# Mutating a minibinder against a Bdellovibrionales mRNA interferase

Our target is an mRNA interferase from Bdellovibrionales, or possibly one domain of it.

Target sequence: MTDPHVNSPNFNVGEIWKVKLYPVRGSEQDGIRPCLIVSPNSMNHPLRTVIVVPLTSSPKAWPTRVNVLVKEAQSQACIEHIRSVSKERFIERLGTASEIEMAMTRKHLCAVFSP

Starting minibinder: SKKVKEAEKRYREALEAYKEALQAVEDFEKNPNDEELSKKAFDKLNELQDKMDEAEKLAKYLDEGEKDKIEKIIFELVKLFVIAWTIYEEAKKQ

Structure prediction before any mutation:
């Protein structure tokens, strides 16, 4: 780290990253998945972990799925697989979800976490 | 196996961190203007995230039935963290 203003990595809400997830099911190769950061920056910046929702290209019509574009390709945020992941597992930033995509994601998160 | 037992120990440690974080969050919720309780809640939530991350690193040693149980526990812990953080942020506005 040579310049704090140029190379200060931030993990901001709404960013989509390649993240190394440990495989928990089946034959997933290497465990690298695109993930959407859903935690607020007041958590992301001071904490060592970030809360993410993995993305999948295998769409389902479940109420826990939110459509998200990743580099213009259609994907789904899998809210049912929400995870807390160490920053050291983040590999490469792929982009940022739109304001509409984040609003829908937050709405679905609230519905899942409501009694 | 020996590695399965180690993974189970890590998940039990995450559950204990959950209990501590839950207590700190409840204490802060009852006294939202108390900066010491705010800091303790923040620190315990951060510690819980670290324990969850450590436990997840060992999940590859669990069989499929054990993985389902642990994933449900992790989901509940994330749910608590998000709820507690929301209360924490709202209380900080006071």
């Amino acid at each position: 780290m040579t310049d704090p203003h140029v190379n200060s990595p931030n993990f901001n809400v709404g960013e989509i990253w390649k993240v190394k997830l440990y495989p928990v099911r089946g034959s997933e190769q290497d465990g690298i998945r695109p993930c959407l950061i859903v935690s607020p920056n007041s958590m992301n910046h001071p904490l060592r972990t970030v809360i993410v929702v993995p993305l999948t290209s295998s769409p389902k019509a479940w109420p826990t799925r939110v459509n998200v574009l990743v580099k213009e390709a259609q994907s789904q945020a899998c809210i049912e697989h929400i995870r807390s992941v160490s920053k050291e597992r983040f590999i490469e930033r792929l982009g940022t979800a739109s304001e509409i995509e984040m609003a829908m994601t937050r709405k679905h998160l609230c519905a899942v976490f409501s009694p | 196996s020996k590695k399965v037992k180690e993974a189970e120990k890590r998940y039990r440690e995450a559950l204990e961190a959950y209990k501590e974080a839950l207590q700190a969050v409840e204490d802060f919720e009852k006294n939202p203007n108390d900066e010491e309780l705010s800091k303790k809640a923040f620190d315990k939530l951060n510690e819980l995230q670290d324990k969850m991350d450590e436990a997840e690193k060992l999940a590859k040693y669990l069989d499929e039935g054990e993985k389902d149980k642990i994933e449900k526990i992790i989901f509940e812990l994330v749910k608590l963290f998000v709820i507690a953080w929301t209360i924490y942020e709202e209380a900080k506005k006071q």

Every structure and outcome here comes from computational prediction, not from laboratory measurement.

## E47D

We begin with E47D, in the binder's second helix, where the glutamate makes no lasting contact with the target. In silico, this design is level with the start, which remains the running best. The shorter aspartate only grazes target R48, so the position probably contributes little.

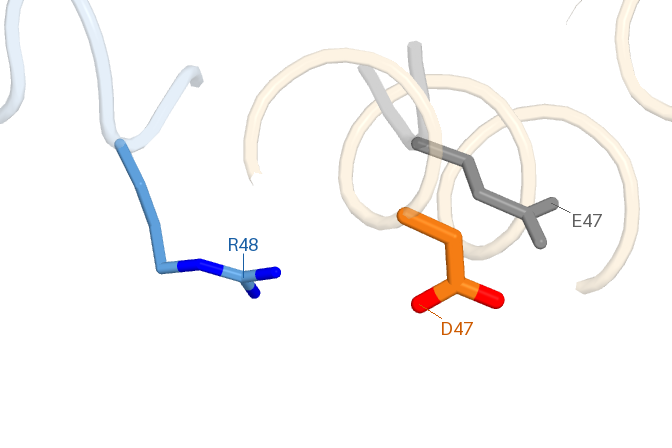
E47D beside target R48, with the old side chain gray, the new one orange and target residues blue. Only one of the repeated predictions is pictured each time, with dashes for its possible hydrogen bonds; only those that persist from model to model count as bonds in the text.

## I83K

Next, I83K replaces an isoleucine in the binder's third helix that has no stable target contact. The design outperforms the start in silico and becomes the running best. Lysine makes no stable contact either, so the interface offers no explanation; perhaps a charged side chain is more comfortable facing solvent.

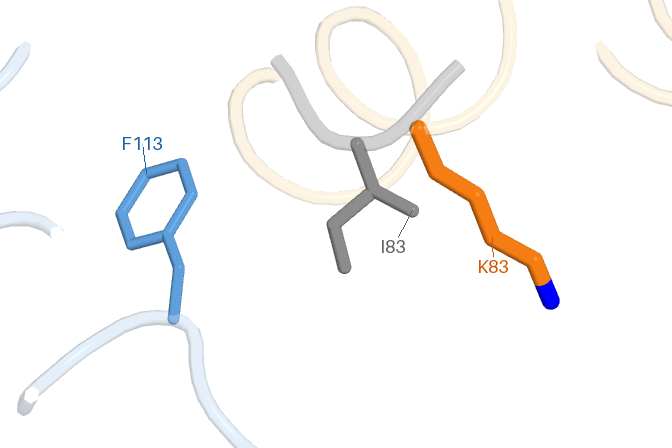
I83K, shown with target F113.

## F42Y

F42Y adds a hydroxyl to a ring in the binder's second helix that rests against target loop residues P46 and L47. It underperforms in silico, so we keep phenylalanine. Tyrosine trades that packing for a hydrogen bond to the target's P46 backbone, and other contacts rearrange. This nonpolar patch may simply prefer a nonpolar partner.

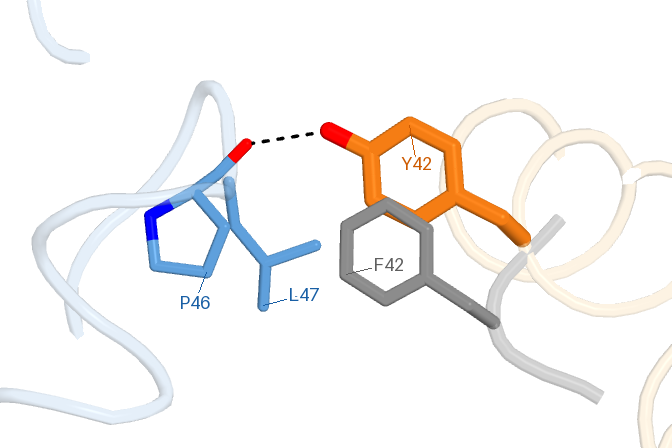
F42Y with target P46 and L47.

## V78R

Binder V78, in the third helix, nestles against target I51, I82 and R83. Now consider V78R. In silico it underperforms the running best by a wide margin and is dropped. The model cannot place the binder reliably, probably because a long cation fits poorly between isoleucines and beside another arginine.

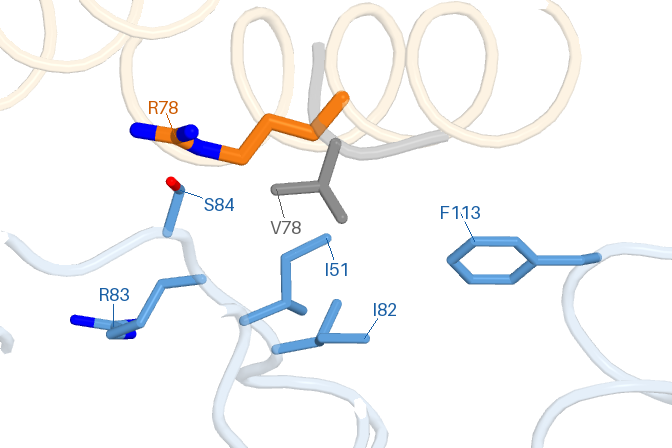
V78R laid onto the earlier pose, with target I51, I82, R83, S84 and F113.

## I74T

One helical turn away, I74T changes a binder residue lying against target R83. This design outperforms the running best in silico and takes its place. Threonine keeps the contact, while binder E71 gains a hydrogen bond to target H81 and binder F81 meets target L47. A smaller, polar side chain may suit this charged neighbor.

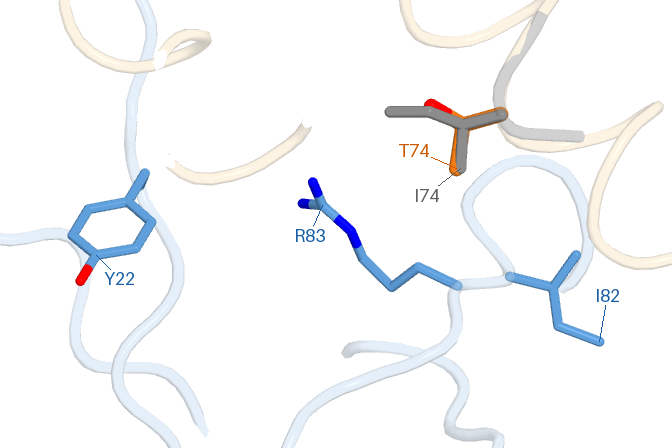
I74T with target Y22, I82 and R83.

## Q49N and K67E

Here we have Q49N and K67E together. Binder Q49 touches target L47 and T49, hydrogen-bonding to the latter, while binder K67 leans on target V24. The pair underperforms in silico, and neither is kept. Asparagine holds target T49 but no longer reaches L47, and glutamate merely brushes target V24 and R25. Either loss of packing could be responsible.

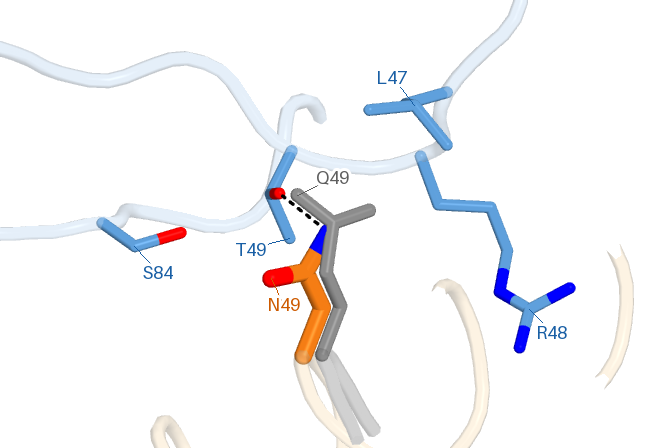
Q49N with target L47, R48, T49 and S84.

## F75L and F81L

F75L and F81L both replace rings in the binder's third helix. F75 contacts target I82, V112 and F113; F81 contacts target M43 and L47. Together they outperform the running best in silico, and we carry both forward.

L75 retains target V112, and L81 retains target M43. Binder Q49 and K79 also gain hydrogen bonds to the backbone of target R48 and V112, respectively. Smaller hydrophobic side chains may let the helix settle closer, though we cannot credit either mutation alone.

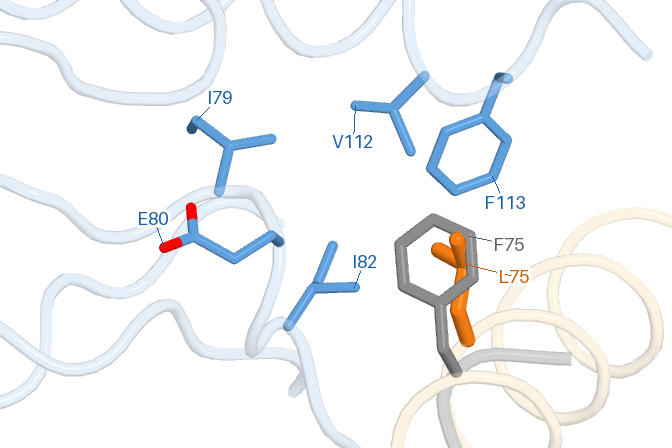
F75L with target I79, E80, I82, V112 and F113.

## T74I

T74I restores isoleucine where the binder's threonine sits against target R83. The design underperforms heavily in silico, so threonine stays. Isoleucine still touches that arginine, and binder E71 even gains a salt bridge to it. The contacts do not explain the drop, but both comparisons at this position favor threonine.

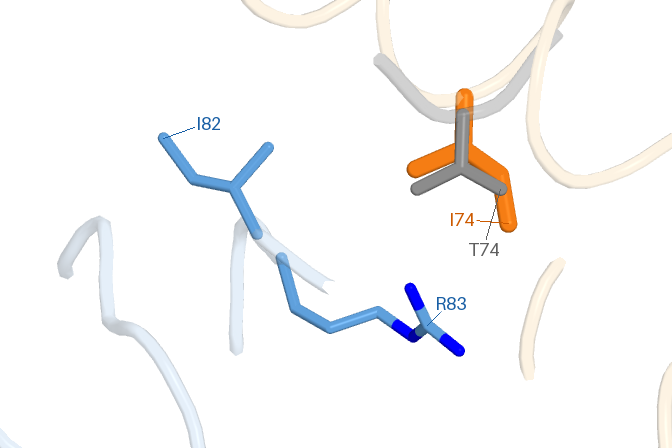
T74I with target I82 and R83.

## F42S and E89Q

Now take F42S with E89Q. Binder F42 lies on target P46, and binder E89 hydrogen-bonds to target S42. In silico, the pair falls far short, underperforming the running best, and is discarded. No dependable binding arrangement emerges. Losing the ring's packing, the glutamate's charge, or both could loosen this end of the interface.

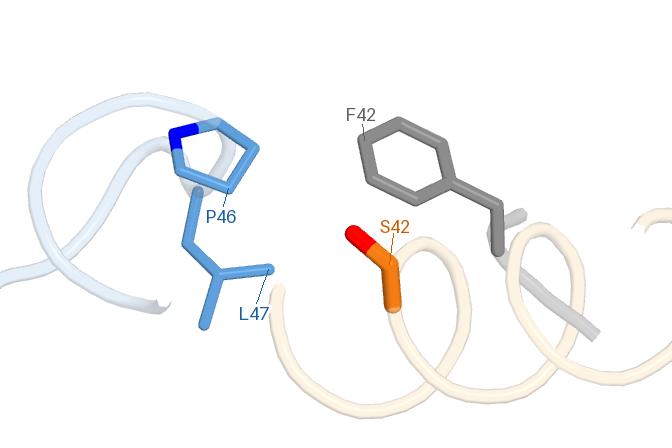
F42S with target P46 and L47.

## K79F

Binder K79 lies along target V112 and F113 and hydrogen-bonds to the V112 backbone. With K79F, the design underperforms in silico, and we keep lysine. Phenylalanine touches target F113 but loses V112. A rigid, nonpolar ring may be a poor match for this spot near the end of the target chain.

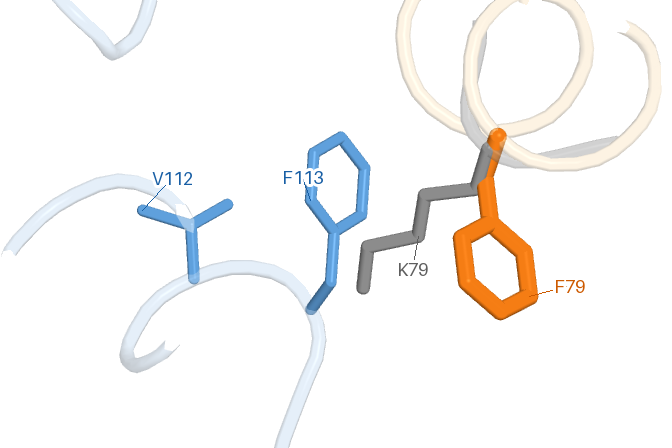
K79F with target V112 and F113.

## K79R

K79R changes that same lysine, with its contacts to target V112 and F113. In silico it ties with the running best, which stays unchanged. Arginine also keeps only target F113, so the lost hydrogen bond alone cannot explain phenylalanine's result. A long, positively charged side chain may be what matters.

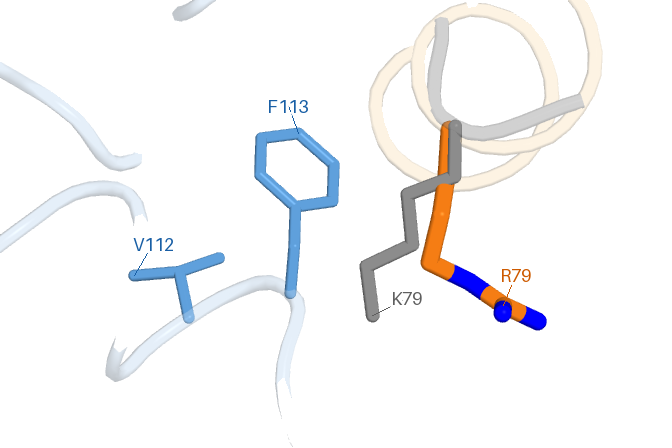
K79R with target V112 and F113.

## E8N

E8N takes us to the binder's first helix, where the glutamate has no regular contact with the target. This design strongly outperforms the running best in silico and replaces it.

Asparagine makes no such contact either, but the pose shifts. Binder Q49 now hydrogen-bonds to target S84, giving up target L47 and the R48 backbone. Binder D53 presses against target R89, binder A59 reaches target V24, and binder F42 leaves target P46. Any effect is presumably indirect, and the contacts do not tell us how it arises.

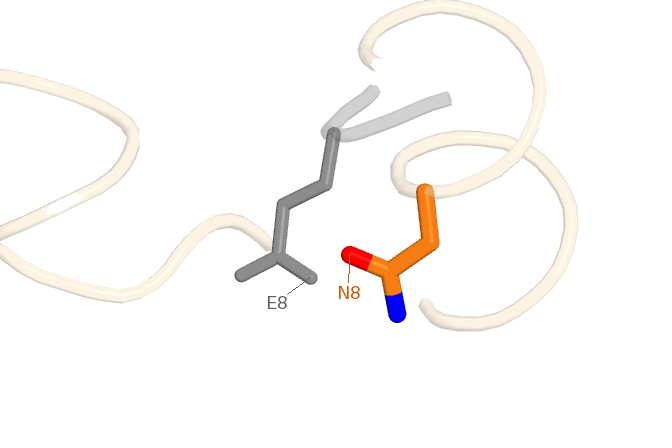
E8N, with the old binder laid onto the new pose and no target residue close enough to draw.

## E56K

Binder E56, in the second helix, forms a salt bridge with target R83, on a strand. E56K reverses its charge. The design underperforms by a large margin in silico and is set aside. The binder adopts a different pose, with the lysine making no consistent contact, which suggests that the salt bridge helps position it.

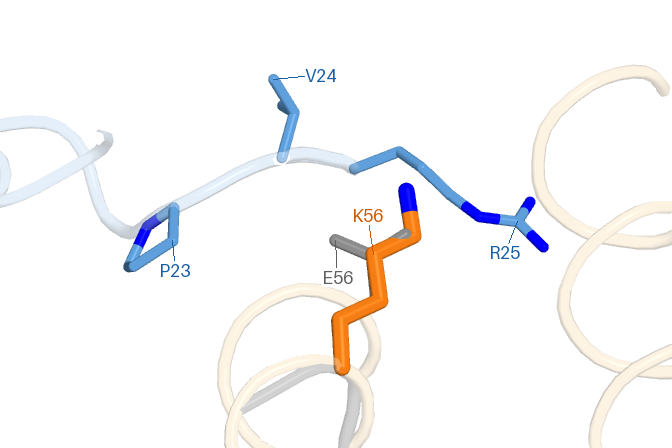
E56K, with the old binder laid onto the new pose, beside target P23, V24 and R25.

## D68S

D68S alters another salt bridge, between the binder's third helix and target loop residue R25. We see little change in silico, and aspartate stays. Serine hydrogen-bonds to that arginine, and binder E71 moves against it as binder E64 and K67 lose contacts there. Nearby polar groups can apparently share this job.

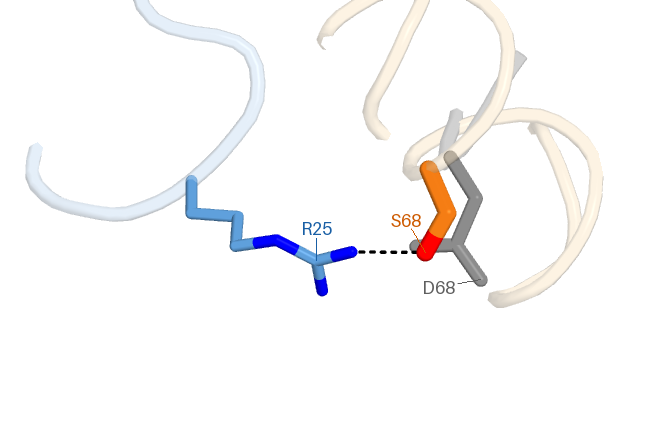
D68S with target R25.

## A59V

A59V enlarges a residue in the binder's second helix that touches target V24. It underperforms the running best in silico and goes no further. Valine keeps the contact, but binder E64 loses its backbone hydrogen bond to target R25. The branched side chain may crowd this loop, and it also favors helices less than alanine does.

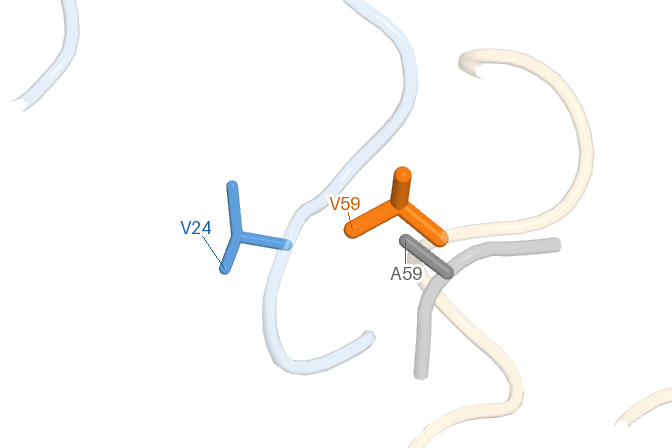
A59V, with the old binder laid onto the new pose, beside target V24.

## N46E and E56W

N46E and E56W both fall in the binder's second helix, where N46 rests on target R48 and E56 pairs with target R83. In silico the combination underperforms badly, so neither is retained.

In a different pose, E46 lies along target S84, V85 and S86, hydrogen-bonds to S86 and forms a salt bridge with target R89, while W56 finds no steady partner. As with E56K, the bridge to target R83 is gone, a plausible cause that this pair cannot isolate.

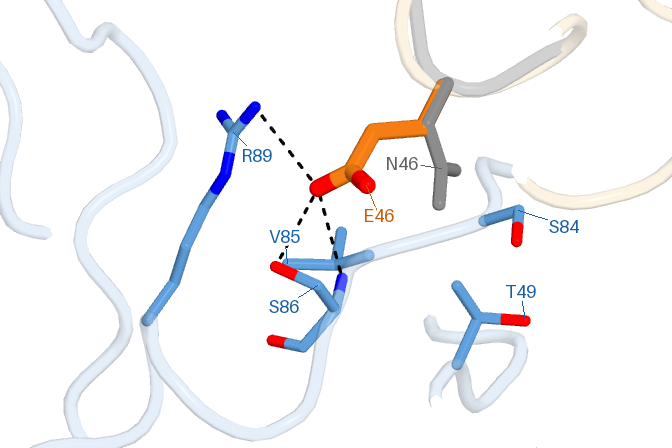
N46E, with the old binder laid onto the new pose, beside target T49, S84, V85, S86 and R89.

## D53P

Binder D53 sits against target R89 and forms a salt bridge with it. D53P puts proline at this site in the second helix. The design greatly underperforms in silico, and we keep aspartate. The pose changes, leaving proline against target Y22. Proline removes the charge and tends to disrupt helices, and either could matter.

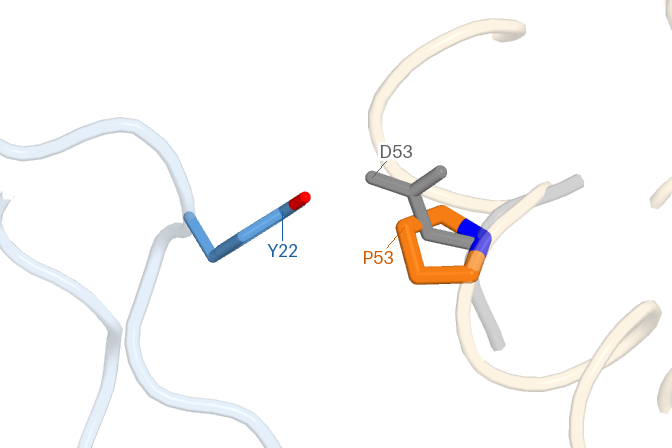
D53P, with the old binder laid onto the new pose, beside target Y22.

## K67R

K67R changes a binder lysine that stretches across target V24 and R25. The result in silico is comparable to the running best, which we retain. Arginine preserves the contact with target V24 but brings its positive charge near target R25, so it probably offers no advantage.

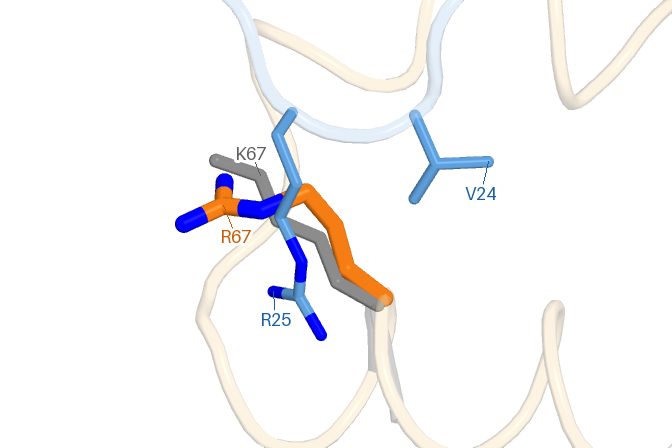
K67R with target V24 and R25.

## What this target wants from a binder

The best design overall carries E8N, I74T, F75L, F81L and I83K. It far outperforms the start in silico, with a confidently predicted interface.

Final minibinder: SKKVKEANKRYREALEAYKEALQAVEDFEKNPNDEELSKKAFDKLNELQDKMDEAEKLAKYLDEGEKDKIEKITLELVKLLVKAWTIYEEAKKQ

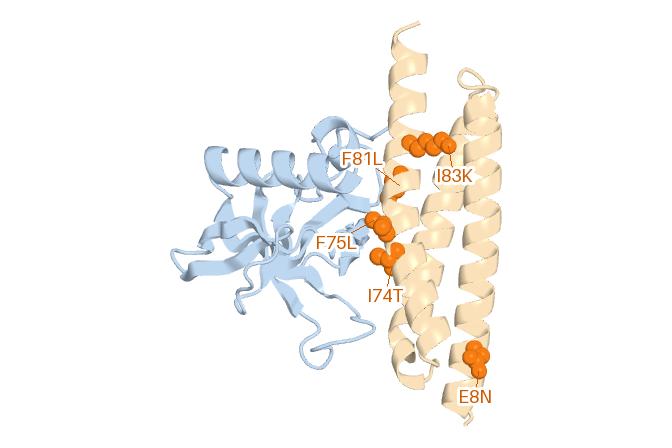
The final complex, with the target pale blue, the binder pale orange and side chains that differ from the start as orange spheres.

The predictions favor acidic side chains facing the target's arginines. Binder E56 with target R83 and binder D53 with target R89 appear most important. Binder D50 pairs with target R48, while binder E64, D68 and E71 surround target R25, where serine can stand in at binder position 68.

Alongside these charges, the predictions favor nonpolar packing: binder V78 against target I51 and I82, binder L75 against target F113, binder F42 against target L47, and binder W85, never varied, against target S42, M43, P46 and L47. Leucines at binder positions 75 and 81 are preferred to phenylalanines as a pair. The binder also does best with threonine at 74, alanine at 59, and lysine or arginine at 67 and 79.

The changes to avoid in the binder, by these predictions, are arginine at 78, loss of the acid at 56, proline at 53, tyrosine at 42, phenylalanine at 79, and extra bulk at 59 or 74. Binder positions 8 and 83 remind us that residues without direct target contacts can also improve predicted binding.